Side-chain changes in a minibinder against a putative ADP-ribosylation factor

Target, a putative eukaryotic ADP-ribosylation factor: MGNWLSKILSVKKETRILMIGLDAAGKTTILYKLKIGDVVTTIPTIGFNLETIDYKNLHFNVWDIGGQNKLRPLWRYYYSGTNAIIFVVDSNDDSERLDEARVVLFNVLNDDYLKGVPLLIFANKHDLPHAKSVSEIVKGLMLSSIKDREWYCQTSCATNGDGLYEGLDWLSSRLE

Starting binder, 64 residues: MRAELASWVEEFEGKTYYIVRAIYTLDEGGIIYRRIQQYQVDTEEEQKEMYKLVKEQADRVLNQ

In silico complex, binder last:
Amino acid sequence: MGNWLSKILSVKKETRILMIGLDAAGKTTILYKLKIGDVVTTIPTIGFNLETIDYKNLHFNVWDIGGQNKLRPLWRYYYSGTNAIIFVVDSNDDSERLDEARVVLFNVLNDDYLKGVPLLIFANKHDLPHAKSVSEIVKGLMLSSIKDREWYCQTSCATNGDGLYEGLDWLSSRLE
Amino acid sequence: MRAELASWVEEFEGKTYYIVRAIYTLDEGGIIYRRIQQYQVDTEEEQKEMYKLVKEQADRVLNQ
Repeated sequence: MGNWLSKILSVKKETRILMIGLDAAGKTTILYKLKIGDVVTTIPTIGFNLETIDYKNLHFNVWDIGGQNKLRPLWRYYYSGTNAIIFVVDSNDDSERLDEARVVLFNVLNDDYLKGVPLLIFANKHDLPHAKSVSEIVKGLMLSSIKDREWYCQTSCATNGDGLYEGLDWLSSRLE
Repeated sequence: MRAELASWVEEFEGKTYYIVRAIYTLDEGGIIYRRIQQYQVDTEEEQKEMYKLVKEQADRVLNQ
């Protein structure tokens, strides 16, 4: 995991990643596994809509999009210059939550600032007994309909790190 | 830790948005973390009231 961070930092090019997903999908746990999320617990959690993390040439914009309908016009300022999107989905969510995730995903993909930007989907919490398969996630999120950018769906378990390196390695090859 | 507060009015696609924002910034080990708290209200009077509440919250947070 630290190897990916060292790889991205060595490129010496400003790299902006938009990480999005519904609440509780595992975004914070992924940041922790990248060894840049440890400090997050010292900042108050009340009322936040967006978190940013800047470290050398790497910039994460982390957006918890549940319940934030009226903020979309103002979020366009945080989309500018984005080089990649990471969308985190809970593989164990019910179909209603998966539909909500799909709506959110396509609203983001339709934004002019994000046109053509590579998309990595983490199908997270894949270790749970009733987690949906990759094919079920691809179908539920309608990922096969995405023709205007490169995308990849990686199963992951952020709590133990499984799948994170593989997904992030795919993404980093698109950022060169 | 520091907090930066702002309020403004923004027009977008024919709608008027009354905004209050607080940005909490923490710099640790060369990593800059920000958490952004942003509210939208319907009137200028509500905006003034929201700014006061957000400022009181920031004062409490920074005193911990």

The site centered on the target strand from F48 to Y55, which paired with the binder's third strand through backbone hydrogen bonds. It was flanked by a target loop carrying I43, P44, T45 and I46, and by a largely hydrophobic helical patch of L71, P73, L74, Y77 and Y78. All structures and binding effects described here were computed, not measured.

Trial 1 applied E10I/F12V/L26K to the starting binder, where E10 hydrogen-bonded to target Y77, F12 rested on target P73 and L26 grazed target V39. Predicted affinity was essentially unchanged, and the start remained the running best. I10 traded the hydrogen bond for contact with target L74, V12 still reached target P73, and K26 had no steady partner. Gains and losses may have offset each other.

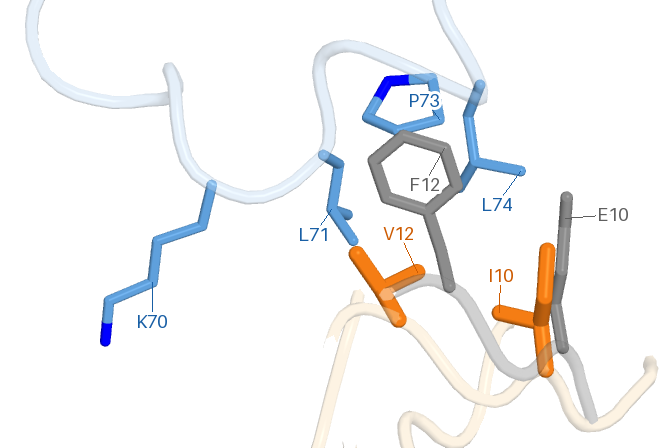
F12V and E10I near target L71, P73 and L74, with the old binder laid onto the new pose, old side chains in gray, new ones in orange and target residues in blue. These views use one predicted model apiece and draw its polar contacts as dashes; the description keeps to bonds found in a majority of the models.

Trial 2, Y33W, replaced a third-strand tyrosine that touched target I36, V39 and I53 and hydrogen-bonded to the backbone of the first. The variant performed about like the start in silico and was not kept. Tryptophan spread across target V39, V40, I43, E51 and I53, but the broader packing perhaps only compensated for the lost hydrogen bond.

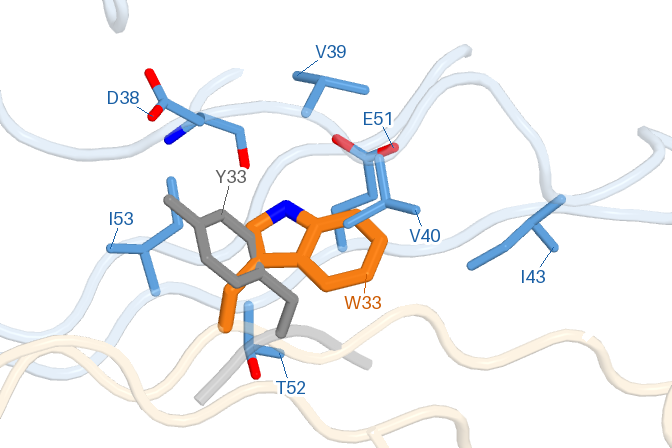
Y33W among target V39, V40, I43, E51 and I53.

In trial 3, Q38Y altered a third-strand glutamine that only brushed target L71 and L74. Predicted affinity rose, making this the running best. The tyrosine ring lay against target F48, L71, L74 and Y78, with a hydrogen bond to Y78 and backbone pairing with F48. It probably filled a hydrophobic pocket that glutamine had left mostly empty.

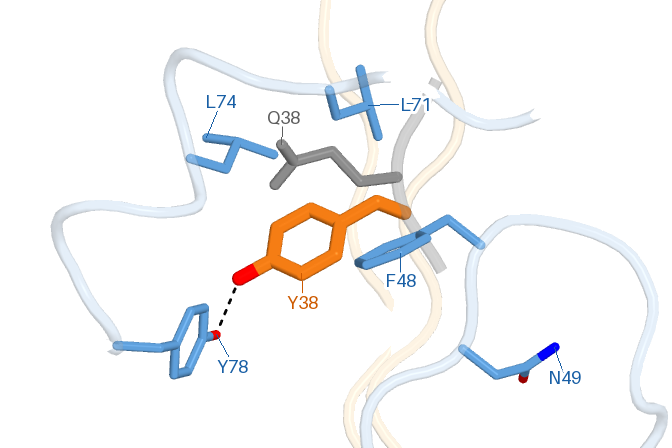
Q38Y with target F48, L71, L74 and Y78.

Trial 4 tested R34L, at a third-strand arginine that paired with the backbone of target T52 and formed a salt bridge with target D54. Predicted affinity fell sharply. Leucine preserved the pairing and leaned on T52, but could not complement the charge of D54, the likely source of the penalty.

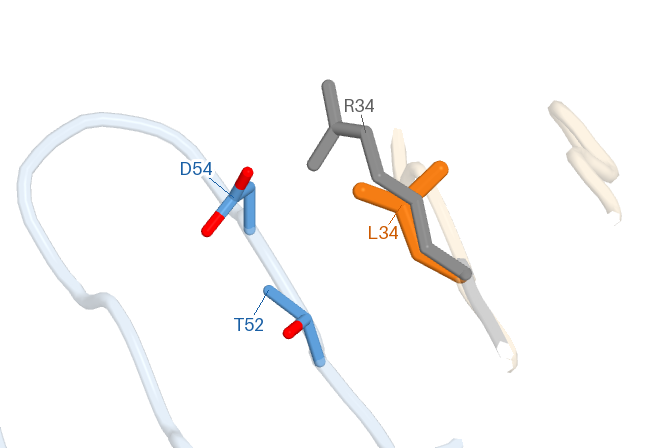
R34L beside target T52 and D54.

Trial 5, Y39G, removed a third-strand ring that lay on target G47. This design outperformed the running best in silico and replaced it, carrying Q38Y/Y39G forward. Glycine itself scarcely reached target I46, but binder Q37 gained contact with that residue, and binder Y38 gained target L50 while losing L71. Removing the ring may have let the neighboring residues settle closer to the target.

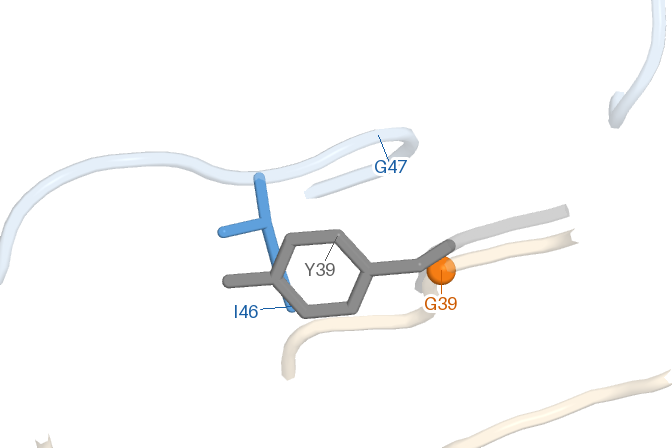
Y39G next to target I46 and G47.

Trial 6 introduced Q37E in the same strand, where glutamine touched target I46 and hydrogen-bonded to target N49 and the P44 backbone. Predicted affinity held level, so the running best stood. Glutamate hydrogen-bonded instead to target T45 and the I46 backbone, while binder R35 lost a salt bridge with target E51. The two polar networks appeared to be of similar value.

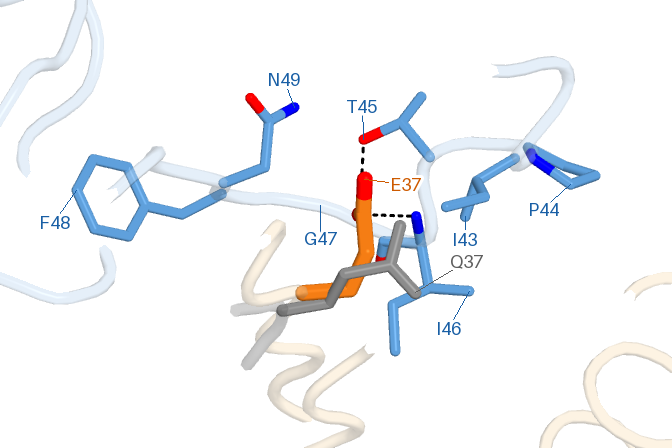
Q37E with target P44, T45, I46 and N49.

In trial 7, R34P replaced the arginine that engaged the backbone of target T52 and the charge of target D54. The variant badly underperformed in silico, and no reliable binding arrangement emerged. Proline lacks both a positive charge and a backbone amide hydrogen, so it probably disrupted the strand pairing as well as the salt bridge.

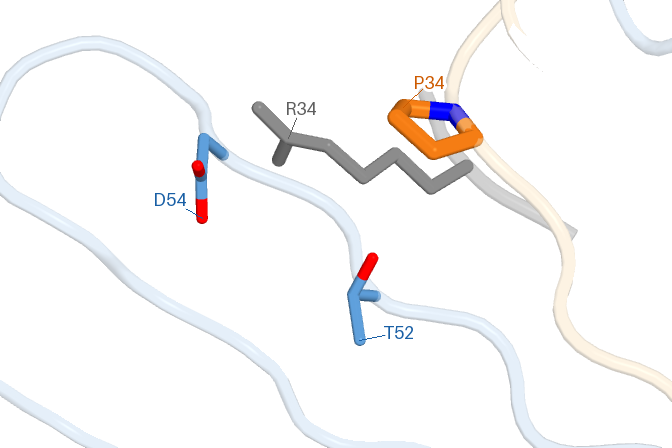
R34P with target T52 and D54.

Trial 8, Y38S, shortened the residue that sat among target F48, L50, L74 and Y78 and hydrogen-bonded to Y78. A large fall in predicted affinity followed. Serine retained only the backbone pairing with target F48, suggesting that much of this position's value came from the side chain occupying the pocket.

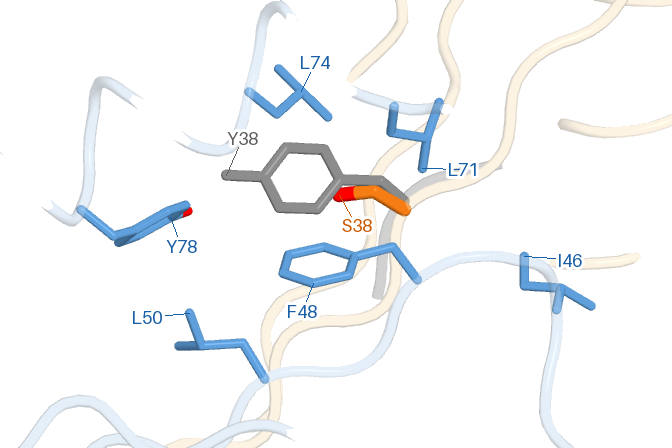
Y38S facing target F48, L50, L74 and Y78.

Trial 9 combined F12W/I31V/Q37E. First-strand F12 had touched target P73, third-strand I31 target Y55, and Q37 target P44, I46 and N49. Predicted affinity rose, and all three changes entered the running best. W12 covered target L71, P73 and L74, V31 stayed on target Y55, and E37 bonded to target T45 and the I46 backbone. Binder Y38 also gained backbone pairing with target G47. Wider coverage of the hydrophobic patch was a plausible contributor, given that Q37E alone had been neutral, but no single change could be credited.

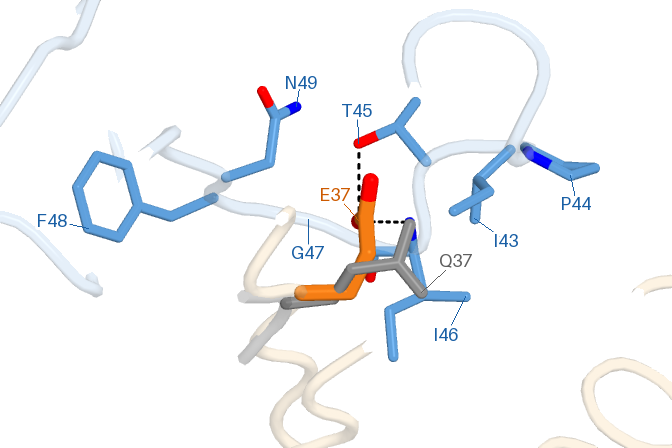
Q37E, one of the changes in trial 9, near target T45, I46 and N49.

Trial 10 made the change Q40D at a third-strand glutamine resting on target L71. There was little movement in predicted affinity, and the change was set aside. Aspartate kept that contact and added a salt bridge with target K70. The cost of drawing charged groups out of water may have cancelled their attraction.

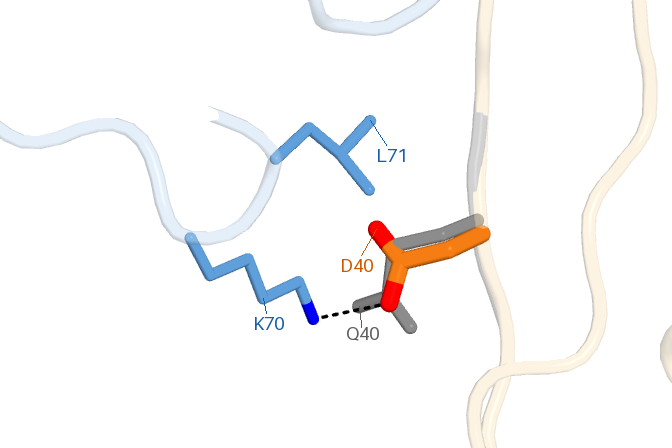
Q40D beside target K70 and L71.

Trial 11 tested M1Q/R34K/Y38E. M1 had no steady target contact, R34 bridged to target D54, and Y38 occupied the pocket around target F48. Predicted affinity dropped steeply. Q1 remained uninvolved, and K34 kept its backbone pairing but made no salt bridge despite its charge. E38 still touched target L74 and bonded to Y78, but no longer packed against F48, L50 or Y78. Either the missing bridge or a charge in the hydrophobic pocket could have been responsible.

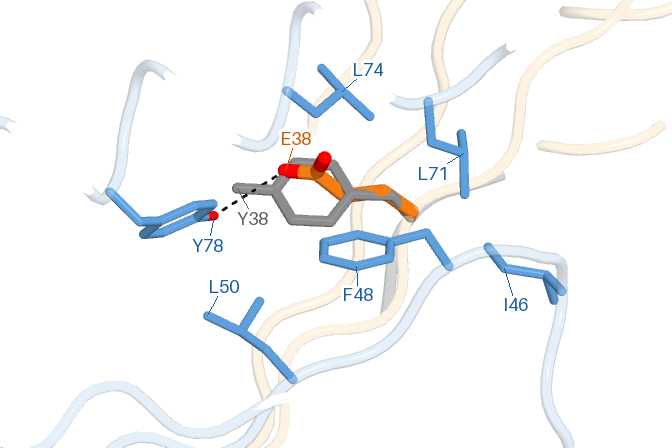
Y38E among target F48, L50, L74 and Y78.

In trial 12, E37H replaced the glutamate bonded to target T45 and the I46 backbone. It underperformed the running best in silico by a wide margin. Histidine touched target I43, T45 and I46 and bonded to N49, but made no hydrogen bond to the loop. Glutamine and glutamate had both bonded to that loop's backbone, so losing this link seemed a likelier cause than losing the charge.

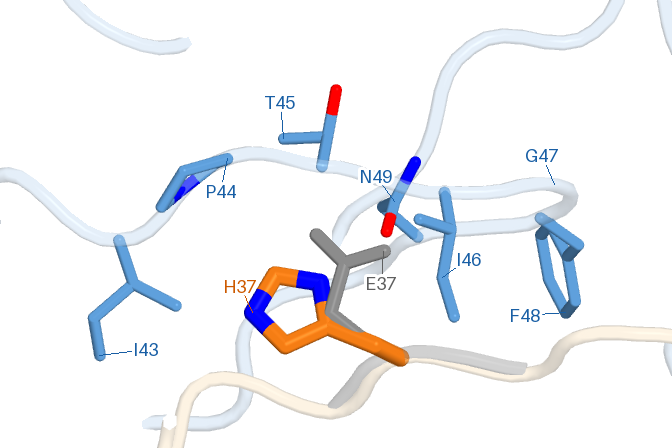
E37H with target I43, T45, I46 and N49.

Trial 13 enlarged three binder residues through I32W/I36W/V54Y. Third-strand I32 and I36 paired with the backbones of target D54 and L50, respectively, and V54 in the binder's helix touched target I46. Predicted affinity fell substantially. Those contacts survived and W36 added target T52 and Y78, but binder E10 lost target Y77 and binder W12 lost target L71 and L74. The combined bulk may have pushed the first strand away from the helical patch.

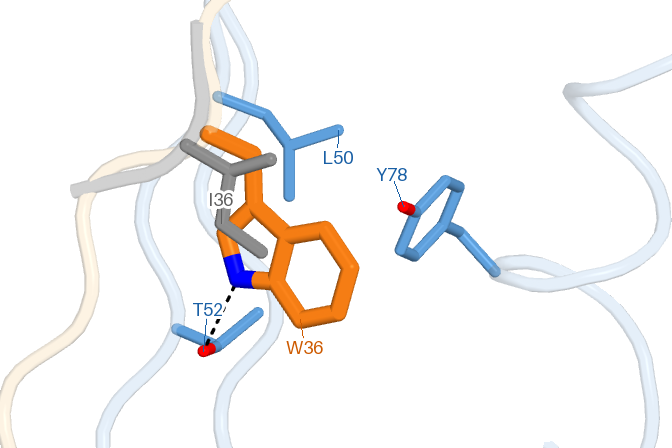
I36W near target L50, T52 and Y78.

Trial 14 applied E10V/G39S/Q40E, at residues that respectively bonded to target Y77, grazed target I46 and touched target L71. The design fell far behind the running best in silico and could not be placed on the target with confidence. Without dependable contacts, the cause remained unresolved, particularly as the Y77 bond had been lost in trial 1 at no net cost.

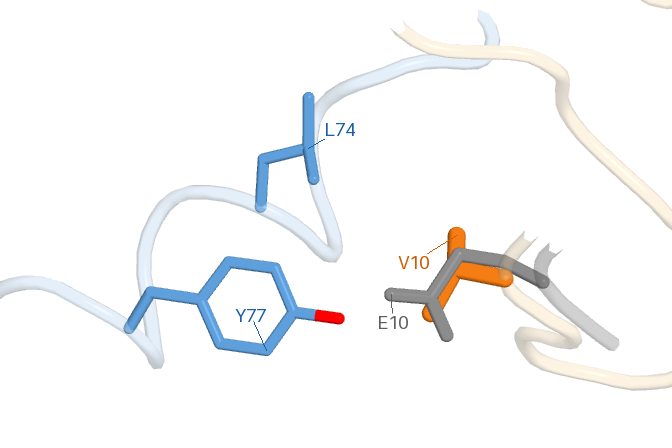
E10V near target L74 and Y77, with the variant laid onto the earlier design's pose.

Trial 15, Y24S, trimmed a second-strand tyrosine lying against target I43. Predicted affinity fell. Serine made only glancing contact with target T42 and I43, and binder R35 also lost its packing against I43. The ring probably helped both to cover this hydrophobic loop residue and to position the arginine.

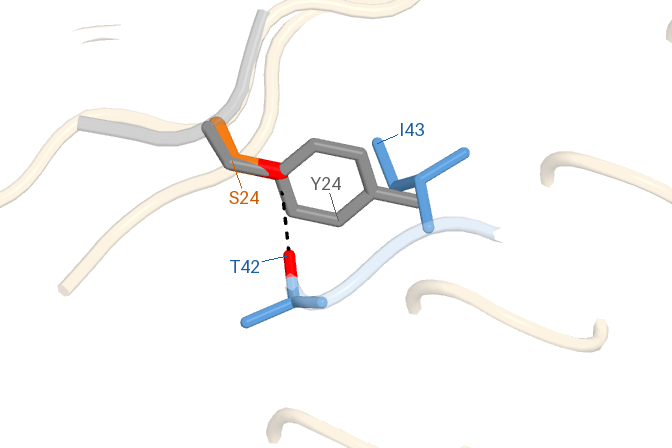
Y24S beside target T42 and I43.

Trial 16 combined E10R/R34Y/R35K. E10 had bonded to target Y77 and R34 to target T52 and D54, while third-strand R35 touched target I43 and N49 and bonded to the I43 backbone. The fall in predicted affinity was large, and modelling gave no trustworthy complex. Losing the D54 salt bridge would fit the earlier results, but the three effects could not be separated.

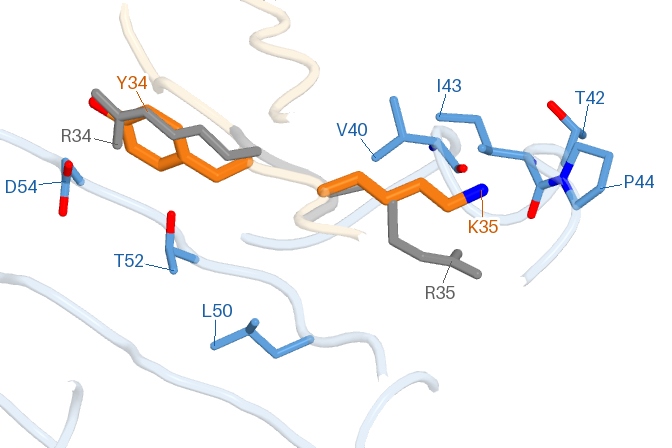
R34Y and R35K near target I43, T52 and D54, with the variant laid onto the earlier design's pose.

In trial 17, R35V alone replaced the arginine that reached target N49 and the I43 backbone. The variant underperformed in silico. Valine still touched target I43 but lost the hydrogen bond and the N49 contact, suggesting that this position benefited from a long side chain able to donate a hydrogen bond to the loop.

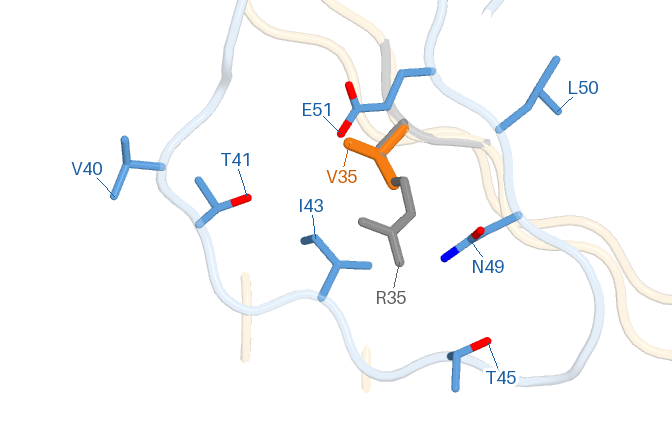
R35V with target I43, T45, N49 and E51.

Trial 18 tested G30Y/Y33R/R34A. Loop residue G30 skimmed target D54 and Y55, Y33 touched target D38 and V40 and bonded to E51, and R34 bridged to target D54. Predicted affinity fell heavily, with no well-defined binding mode. Alanine could not supply the salt bridge, although losing the ring at 33 or the flexible glycine at 30 may also have mattered.

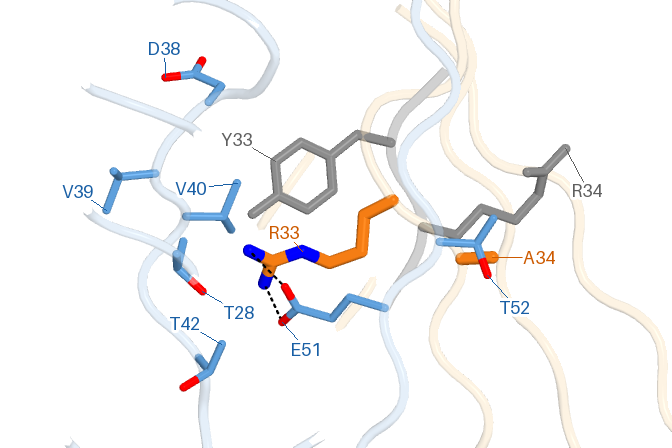
Y33R and R34A with target D38, V40, E51 and T52.

Trial 19, R34V, substituted the arginine that engaged target T52 and D54. Predicted affinity declined, and the running best was retained. Like leucine, valine kept the backbone pairing without the salt bridge. Its penalty was milder, a difference the contacts did not explain, though valine's preference for strands may have helped.

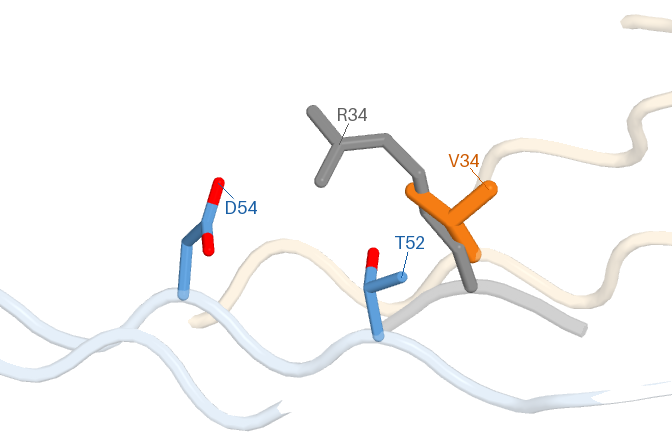
R34V next to target T52 and D54.

The best design overall came from trial 9. It carried F12W/I31V/Q37E/Q38Y/Y39G, far outperformed the start in silico and had a confidently predicted interface.

Final binder: MRAELASWVEEWEGKTYYIVRAIYTLDEGGVIYRRIEYGQVDTEEEQKEMYKLVKEQADRVLNQ

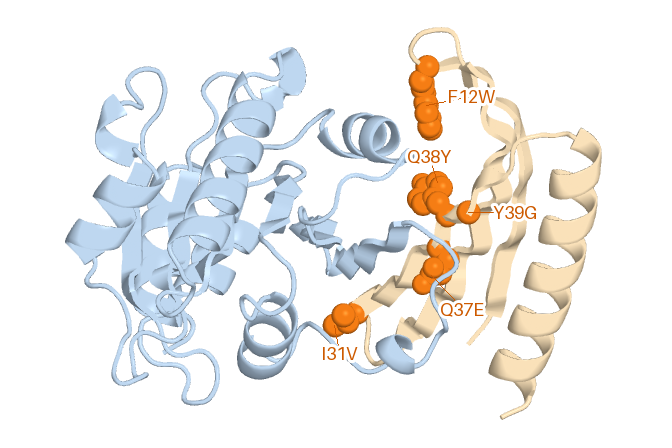
The final complex, with the target in pale blue, the binder in pale orange and the side chains that differ from the start as orange spheres.

For this target, the predictions favored a binder strand paired through positions 32, 34, 36 and 38 with the target backbone from D54 to G47. Along it, they favored arginine at 34 to reach target D54, tyrosine at 38 to fill the pocket of target F48, L50, L74 and Y78, and glycine over tyrosine at 39. The target loop from I43 to I46 was best served by an aromatic ring at binder position 24, arginine at 35, and glutamate or glutamine at 37. Tryptophan at 12 covered the helical patch, although its benefit was seen only in combination.

The predictions weighed against proline or aliphatic residues at binder position 34, short side chains at 24, 35 and 38, and histidine at 37. Combined changes also cautioned against a charge at 38 and against enlarging 32, 36 and 54 together. A larger ring at 33 or an extra salt bridge from 40 added contacts without raising predicted affinity.